# Shaping a nanobody against an Actinomycetes DUF1579 domain-containing protein

Target sequence: MTENTHTDGRHDFDFFHGHWRTRNRKLADVLDRDCTTWVEFDSTLRCEPVLGGLGNVEPFSAPAMPPSGDPLEAMTLRLFDPRTGNWRIWWISARQPGLLDDNPMEGRFNGKHGEFFAVEIINGEEVRVKWDWDDLGPQGALWEQRFSYDDGVTWHLNWSSAHTRSD

Starting nanobody: DVQLQASGGGSVQAGGSLRLSCVASQNISSFFVIGWYRQVPGSQRERVALIFGDLISYAGSVEGRFTISRDNAKNSIYLQMNNLKPEDSAVYYCRALVIEEYWGQGTQVTVSS

Modelled complex:
Amino acid sequence: MTENTHTDGRHDFDFFHGHWRTRNRKLADVLDRDCTTWVEFDSTLRCEPVLGGLGNVEPFSAPAMPPSGDPLEAMTLRLFDPRTGNWRIWWISARQPGLLDDNPMEGRFNGKHGEFFAVEIINGEEVRVKWDWDDLGPQGALWEQRFSYDDGVTWHLNWSSAHTRSD
Amino acid sequence: DVQLQASGGGSVQAGGSLRLSCVASQNISSFFVIGWYRQVPGSQRERVALIFGDLISYAGSVEGRFTISRDNAKNSIYLQMNNLKPEDSAVYYCRALVIEEYWGQGTQVTVSS
Repeated sequence: MTENTHTDGRHDFDFFHGHWRTRNRKLADVLDRDCTTWVEFDSTLRCEPVLGGLGNVEPFSAPAMPPSGDPLEAMTLRLFDPRTGNWRIWWISARQPGLLDDNPMEGRFNGKHGEFFAVEIINGEEVRVKWDWDDLGPQGALWEQRFSYDDGVTWHLNWSSAHTRSD
Repeated sequence: DVQLQASGGGSVQAGGSLRLSCVASQNISSFFVIGWYRQVPGSQRERVALIFGDLISYAGSVEGRFTISRDNAKNSIYLQMNNLKPEDSAVYYCRALVIEEYWGQGTQVTVSS
């Protein structure tokens, strides 16, 4: 809360504005702690600034989204809070229509690396979630999702997205 | 299962050069992301350089001084480090993201002023 802001991070996601093609590698079902099956799939997205740069919106489309392999439309909403210096990030999925929960990922960039955290309840169990963003320059970005089942002591990668800028 | 063996660290004076090597236990030509990270005790591990398809990316603090490369015939990834500074002192880890992620054991680089 109070120790957050000596750096104005409102431009942290400027590198990601525009259109992207994404290669994904994901555990088929991240909600199943025992899942060991990995799936590769492609997605596309378009990230646009809103609110004069205090936010961005990013429609996402995947033709074959795990676990079902059905098409998915989703979007990401990112809002920057200049009072804390943090971003809050929501994922909104057509598989859960009408839902906007109150548990966004929260974090910031330090240089070209961003770290974001949330706590989820999955099958009655508290799970810590971490997102790692890497700004790889004008043509590339990397995003990774990790879960911790031991209160942040160990982290387990379960989804990686490698983005290449498209026209 | 992929094993990565990092080597080439050591001590140099500021302005010096080192070349780090990382040998993988299998063919690296199809690896998704390959790179070098570094960590100073008490700090988070930071990205130094990555190869992602045809894309090469460097941390701003090393751009122009460090060069990442690969030799697929030798299953090897290299980091050429020139004009080293004391702030480059760290344990350097190679990383491969295939489907899962794999890390080398690390190699210490120490740069004295």

The site on this DUF1579 protein consists mostly of β-strands. The nanobody's CDR2 gathers around the target's hydrophobic Leu136, while CDR1 lies by Arg23, Arg25 and Ala162. CDR3 reaches target Arg25, Trp38, Glu144 and Arg146.

Every structure and binding outcome here is computed rather than measured. Numbering runs sequentially along each chain, following no antibody scheme. Each variant changes the best nanobody so far, called the incumbent.

## 1. Phe32Glu

Q: What does Phe32Glu do in CDR1?

A: Computed binding goes up, and the change is kept. Phenylalanine rests against target Arg23, Arg25 and Ala162, whereas glutamate forms a salt bridge with Arg25. This basic patch seems to reward an opposite charge more than an aromatic ring.

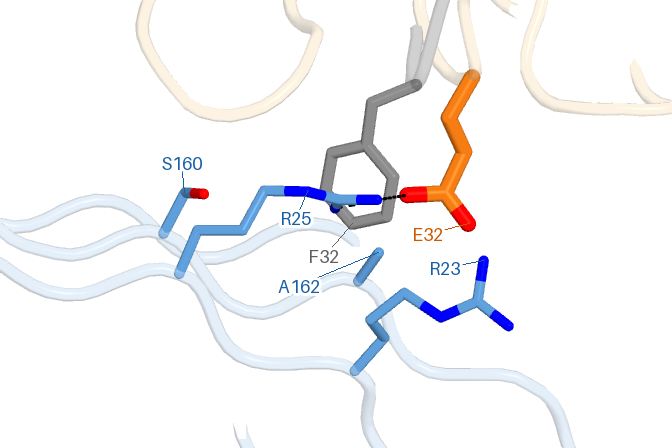
Phe32Glu, with the old side chain in gray, the new one in orange, and target Arg23, Arg25 and Ala162 in blue. The close-ups each come from a single predicted structure, whose polar contacts are dashed; the text counts only contacts that most of the models share.

## 2. Glu100Ile

Q: How does Glu100Ile fare in CDR3?

A: The calculation strongly disfavors it. Both side chains lie against target Trp38, but the neighboring binder Ile99 loses contact with target Glu40. Touching the ring is apparently not enough, and the acidic group may matter.

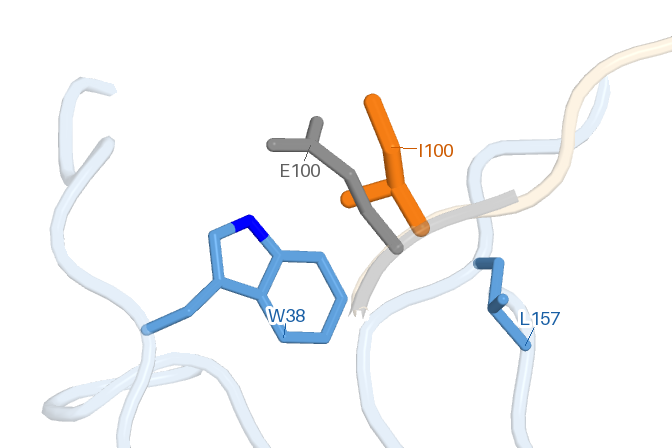
Glu100Ile beside target Trp38 and Leu157.

## 3. Phe52Leu

Q: What follows from Phe52Leu in CDR2?

A: It is favored by the calculation and joins the incumbent. Leucine stays against target Leu136 and exchanges Ala162 and His163 for Ala141. A smaller, branched hydrophobe may fit this surface more comfortably.

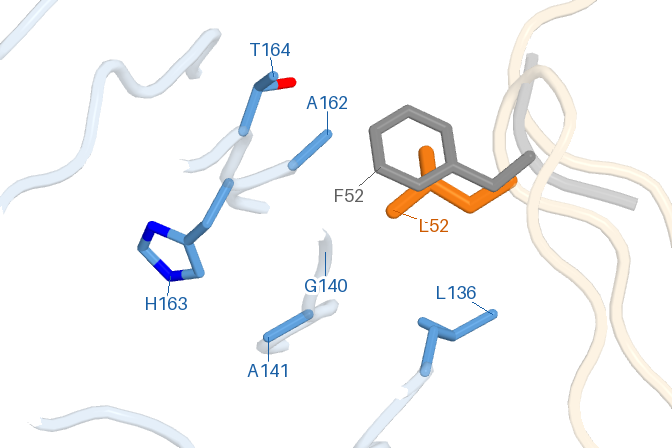
Phe52Leu among target Leu136, Ala141, Ala162 and His163.

## 4. Leu52Lys, Leu97Lys and Glu100Tyr

Q: What if Leu52Lys in CDR2 accompanies Leu97Lys and Glu100Tyr in CDR3?

A: Computed binding drops sharply, with no reliable placement on the target. In the incumbent, Leu52 meets target Leu136 and Ala141, Leu97 grazes the surface around target Leu142, and Glu100 hydrogen-bonds to target Trp38. Putting charges beside nonpolar groups could be costly, but no single change can be blamed.

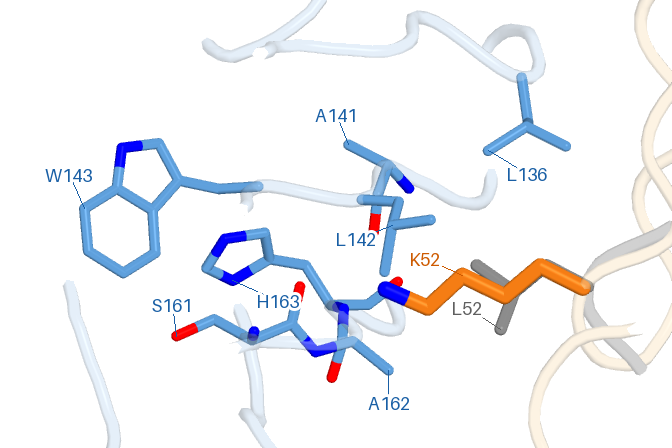
Leu52Lys laid onto the earlier design's pose, near target Leu136, Ala141 and Leu142.

## 5. Ser57Arg

Q: What is the effect of Ser57Arg in CDR2?

A: Computed binding goes down steeply. Arginine still touches target Leu136 but lacks serine's hydrogen bond to the backbone of target Asp135, and binder Leu52 loses target Ala141. A short side chain with a hydroxyl probably suits this close approach to the backbone.

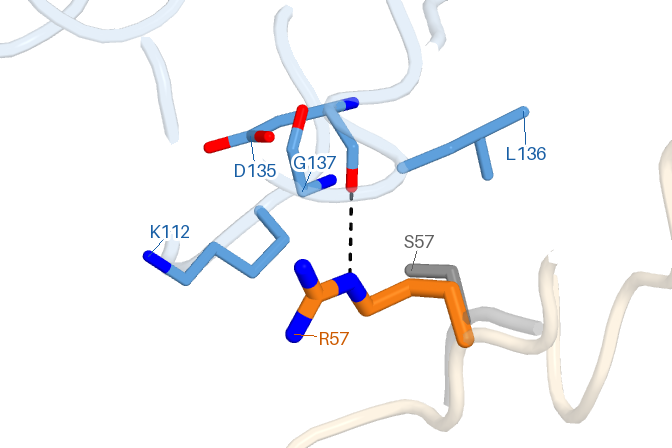
Ser57Arg with target Lys112, Asp135 and Leu136.

## 6. Leu55Phe

Q: How does the calculation treat Leu55Phe in CDR2?

A: It is heavily disfavored. The ring keeps leucine's contacts with target Leu136, Gln139 and Gly140 and adds Gly137. However, binder Ser57 moves its hydrogen bond from the target's Asp135 backbone to Leu136, while binder Leu50 and Leu52 lose some packing. The extra bulk appears to unsettle its neighbors.

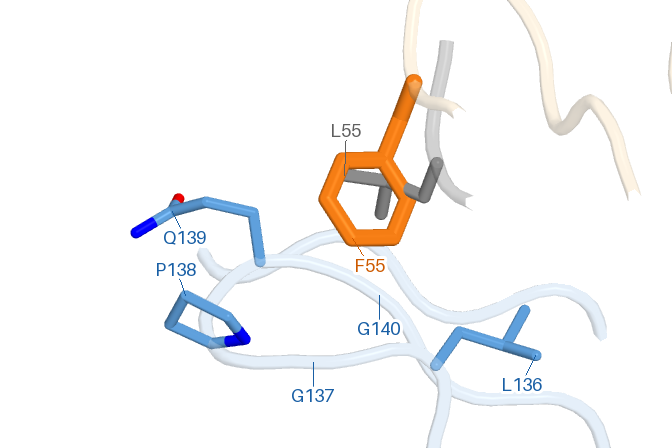
Leu55Phe along the target stretch from Leu136 to Gly140.

## 7. Leu52Phe, Ser57Lys and Leu97Met

Q: What comes of Leu52Phe and Ser57Lys in CDR2 with Leu97Met in CDR3?

A: Computed binding falls a long way, and the bound arrangement is too uncertain to read. The variant reverses the favored change at 52, removes the hydroxyl that bonds to target Asp135, and alters a marginal contact at 97. The CDR2 changes are plausible causes, though neither is isolated here.

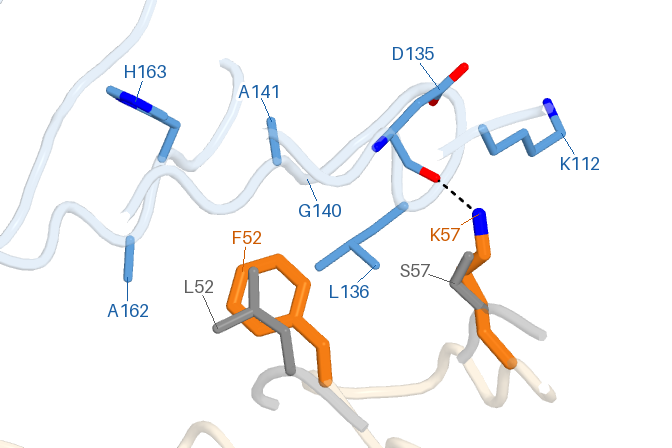
Leu52Phe and Ser57Lys with target Asp135, Leu136 and Ala141.

## 8. Gly53Arg

Q: What happens with Gly53Arg in CDR2?

A: Computed binding rises, making this the incumbent. Glycine has no lasting contact, whereas arginine reaches out to hydrogen-bond with target Thr164. Binder Glu32 and Ile99 also gain packing against target Arg25, so the benefit may extend beyond the new bond.

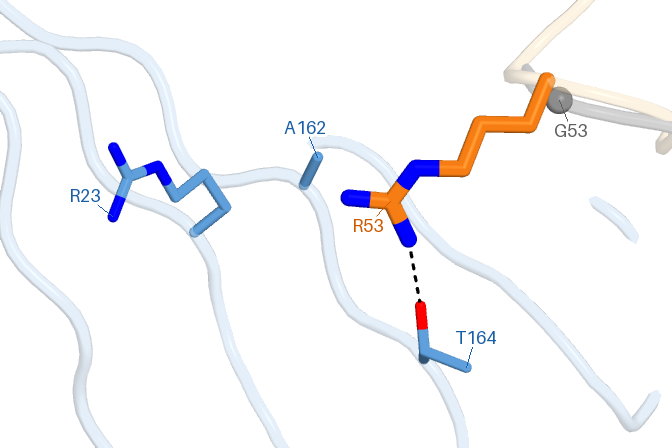
Gly53Arg near target Arg23, Ala162 and Thr164.

## 9. Ser57Ile

Q: Where does Ser57Ile in CDR2 lead?

A: It leads to a large fall in computed binding. Isoleucine touches target Lys112 as well as Leu136, but its side chain cannot hydrogen-bond to Asp135. As with arginine, the missing hydroxyl is a likely cause.

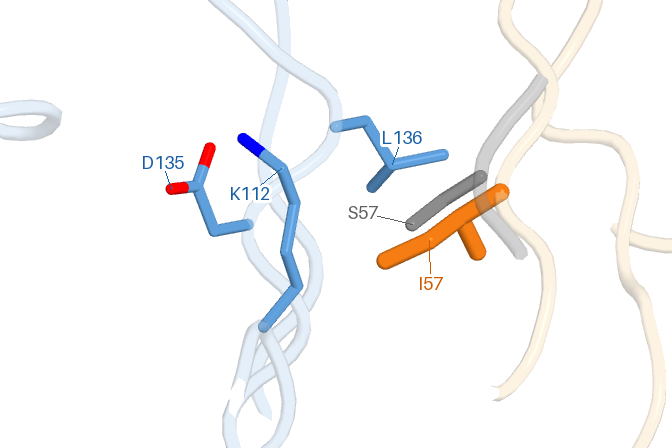
Ser57Ile beside target Lys112, Asp135 and Leu136.

## 10. Glu101Tyr

Q: How does Glu101Tyr in CDR3 compare with the incumbent?

A: It is strongly disfavored by the calculation, which finds no dependable binding geometry. Glutamate forms a salt bridge with target Arg146 and leans on Leu157. Neutral tyrosine cannot replace that charge pair, which may anchor the loop.

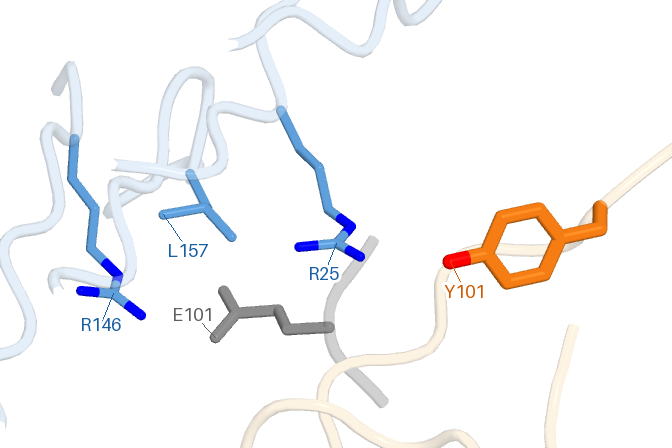
Glu101Tyr laid onto the earlier design's pose, with target Arg25, Arg146 and Leu157.

## 11. Ile99Arg

Q: What does Ile99Arg do in CDR3?

A: Computed binding goes down markedly. Isoleucine nestles against target Arg25, Trp38 and Glu40. Arginine keeps Trp38 and forms a salt bridge with Glu40, but gives up Arg25, while binder Leu55 loses target Leu136. The new charge pair evidently fails to compensate, perhaps because target Arg25 is also positive.

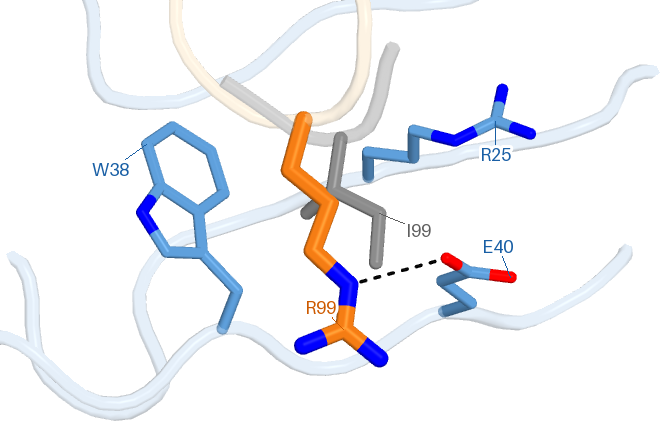
Ile99Arg among target Arg25, Trp38 and Glu40.

## 12. Ile56Lys, Ser57Thr and Val98Lys

Q: What about Ile56Lys and Ser57Thr in CDR2 together with Val98Lys in CDR3?

A: The calculation favors the set, and all three are carried forward. Their own contacts persist: position 56 only brushes target Leu136, threonine retains the bond to target Asp135, and position 98 bonds to target Arg25 through its own backbone. Elsewhere, binder Arg47 and Arg53 gain hydrogen bonds to the backbones of target Lys112 and His163, respectively, while binder Glu32 loses packing. The new bonds may help, but credit cannot go to any one change.

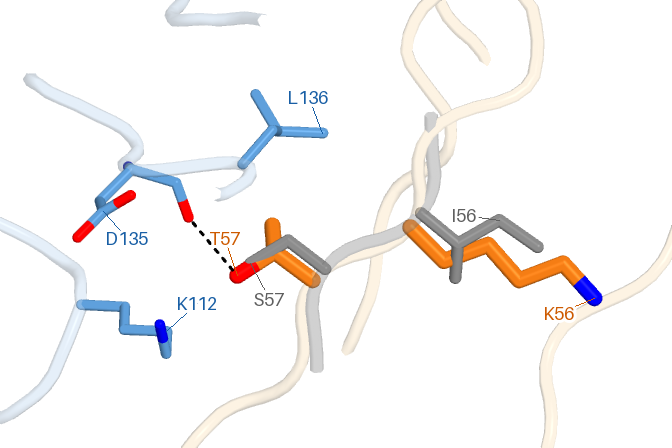
Ser57Thr and Ile56Lys with target Lys112, Asp135 and Leu136.

## 13. Leu55Phe

Q: How does Leu55Phe behave in the present incumbent?

A: Computed binding goes down. Phenylalanine adds target Gly140 to leucine's contacts with Leu136 and Gln139. Yet binder Leu50 loses target Leu136, and binder Arg53 its bond to target His163, again suggesting that the ring disturbs the rest of CDR2.

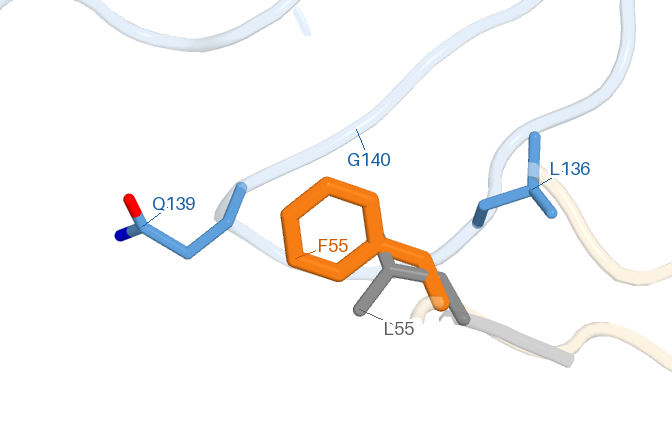
Leu55Phe beside target Leu136, Gln139 and Gly140.

## 14. Leu50Phe, Leu52Pro and Leu55Ile

Q: What results from combining Leu50Phe, Leu52Pro and Leu55Ile in CDR2?

A: The combination is heavily disfavored by the calculation. Position 50 leaves target Leu136 and Leu142 for Asp134, position 52 loses target Ala141, and position 55 keeps its partners. Binder Thr57 also loses its bond to target Asp135. The larger ring or proline's constrained backbone might distort the fit, but their effects cannot be separated.

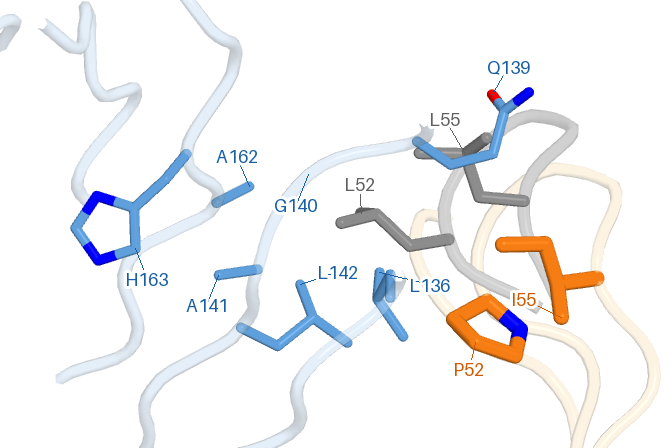
Leu52Pro and Leu55Ile near target Leu136, Gln139 and Ala141.

## 15. Glu100Asp

Q: What is the effect of Glu100Asp in CDR3?

A: Computed binding stays about level, so the incumbent keeps glutamate. The shorter aspartate still touches target Trp38 but no longer hydrogen-bonds to it. Set beside the isoleucine result, this suggests that charge or polarity matters more than that particular bond.

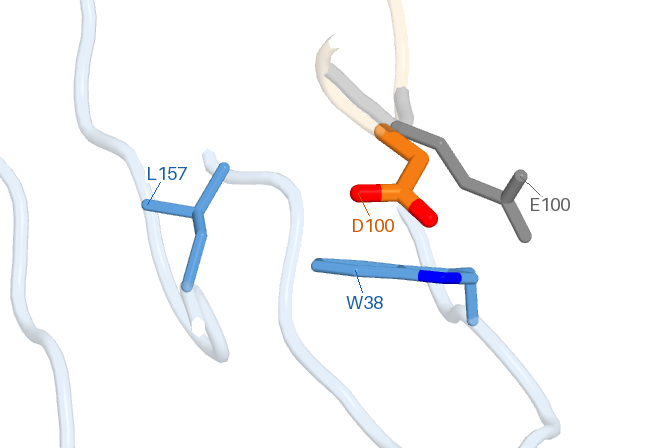
Glu100Asp with target Trp38 and Leu157.

## What this target wants

The best design is variant 12, with predicted binding far above the start. It carries Phe32Glu, Phe52Leu, Gly53Arg, Ile56Lys, Ser57Thr and Val98Lys.

Final nanobody: DVQLQASGGGSVQAGGSLRLSCVASQNISSFEVIGWYRQVPGSQRERVALILRDLKTYAGSVEGRFTISRDNAKNSIYLQMNNLKPEDSAVYYCRALKIEEYWGQGTQVTVSS

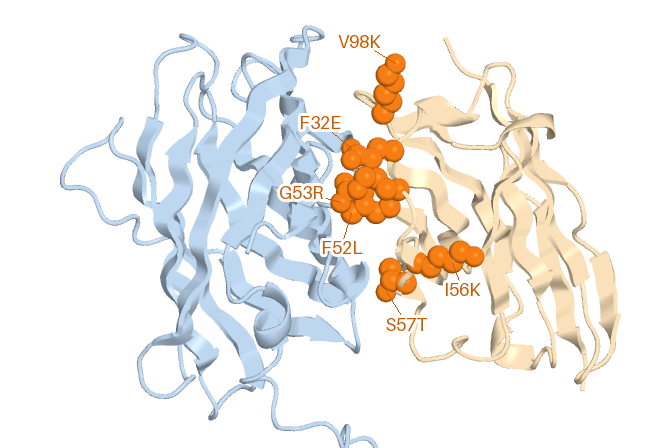
The whole final complex, with the target in pale blue, the binder in pale orange, and side chains that differ from the start as orange spheres.

In CDR2, the predictions favor leucines at 50, 52 and 55 around target Leu136, a small hydroxyl side chain at 57 for the Asp135 backbone, and arginine at 53 reaching Thr164. They favor glutamates at 32 and 101 opposite target Arg25 and Arg146, with isoleucine at 99 and either acid at 100 beside Trp38. Binder Arg47 and Arg95 form modelled salt bridges with target Asp134 and Glu144, though no variant tests them.

The predictions argue against phenylalanine at 52 or 55, bulky replacements for the hydroxyl at 57, arginine at 99, and hydrophobic or aromatic substitutes for the CDR3 acids. An added contact tends not to be favored when it costs the neighboring residues their fit.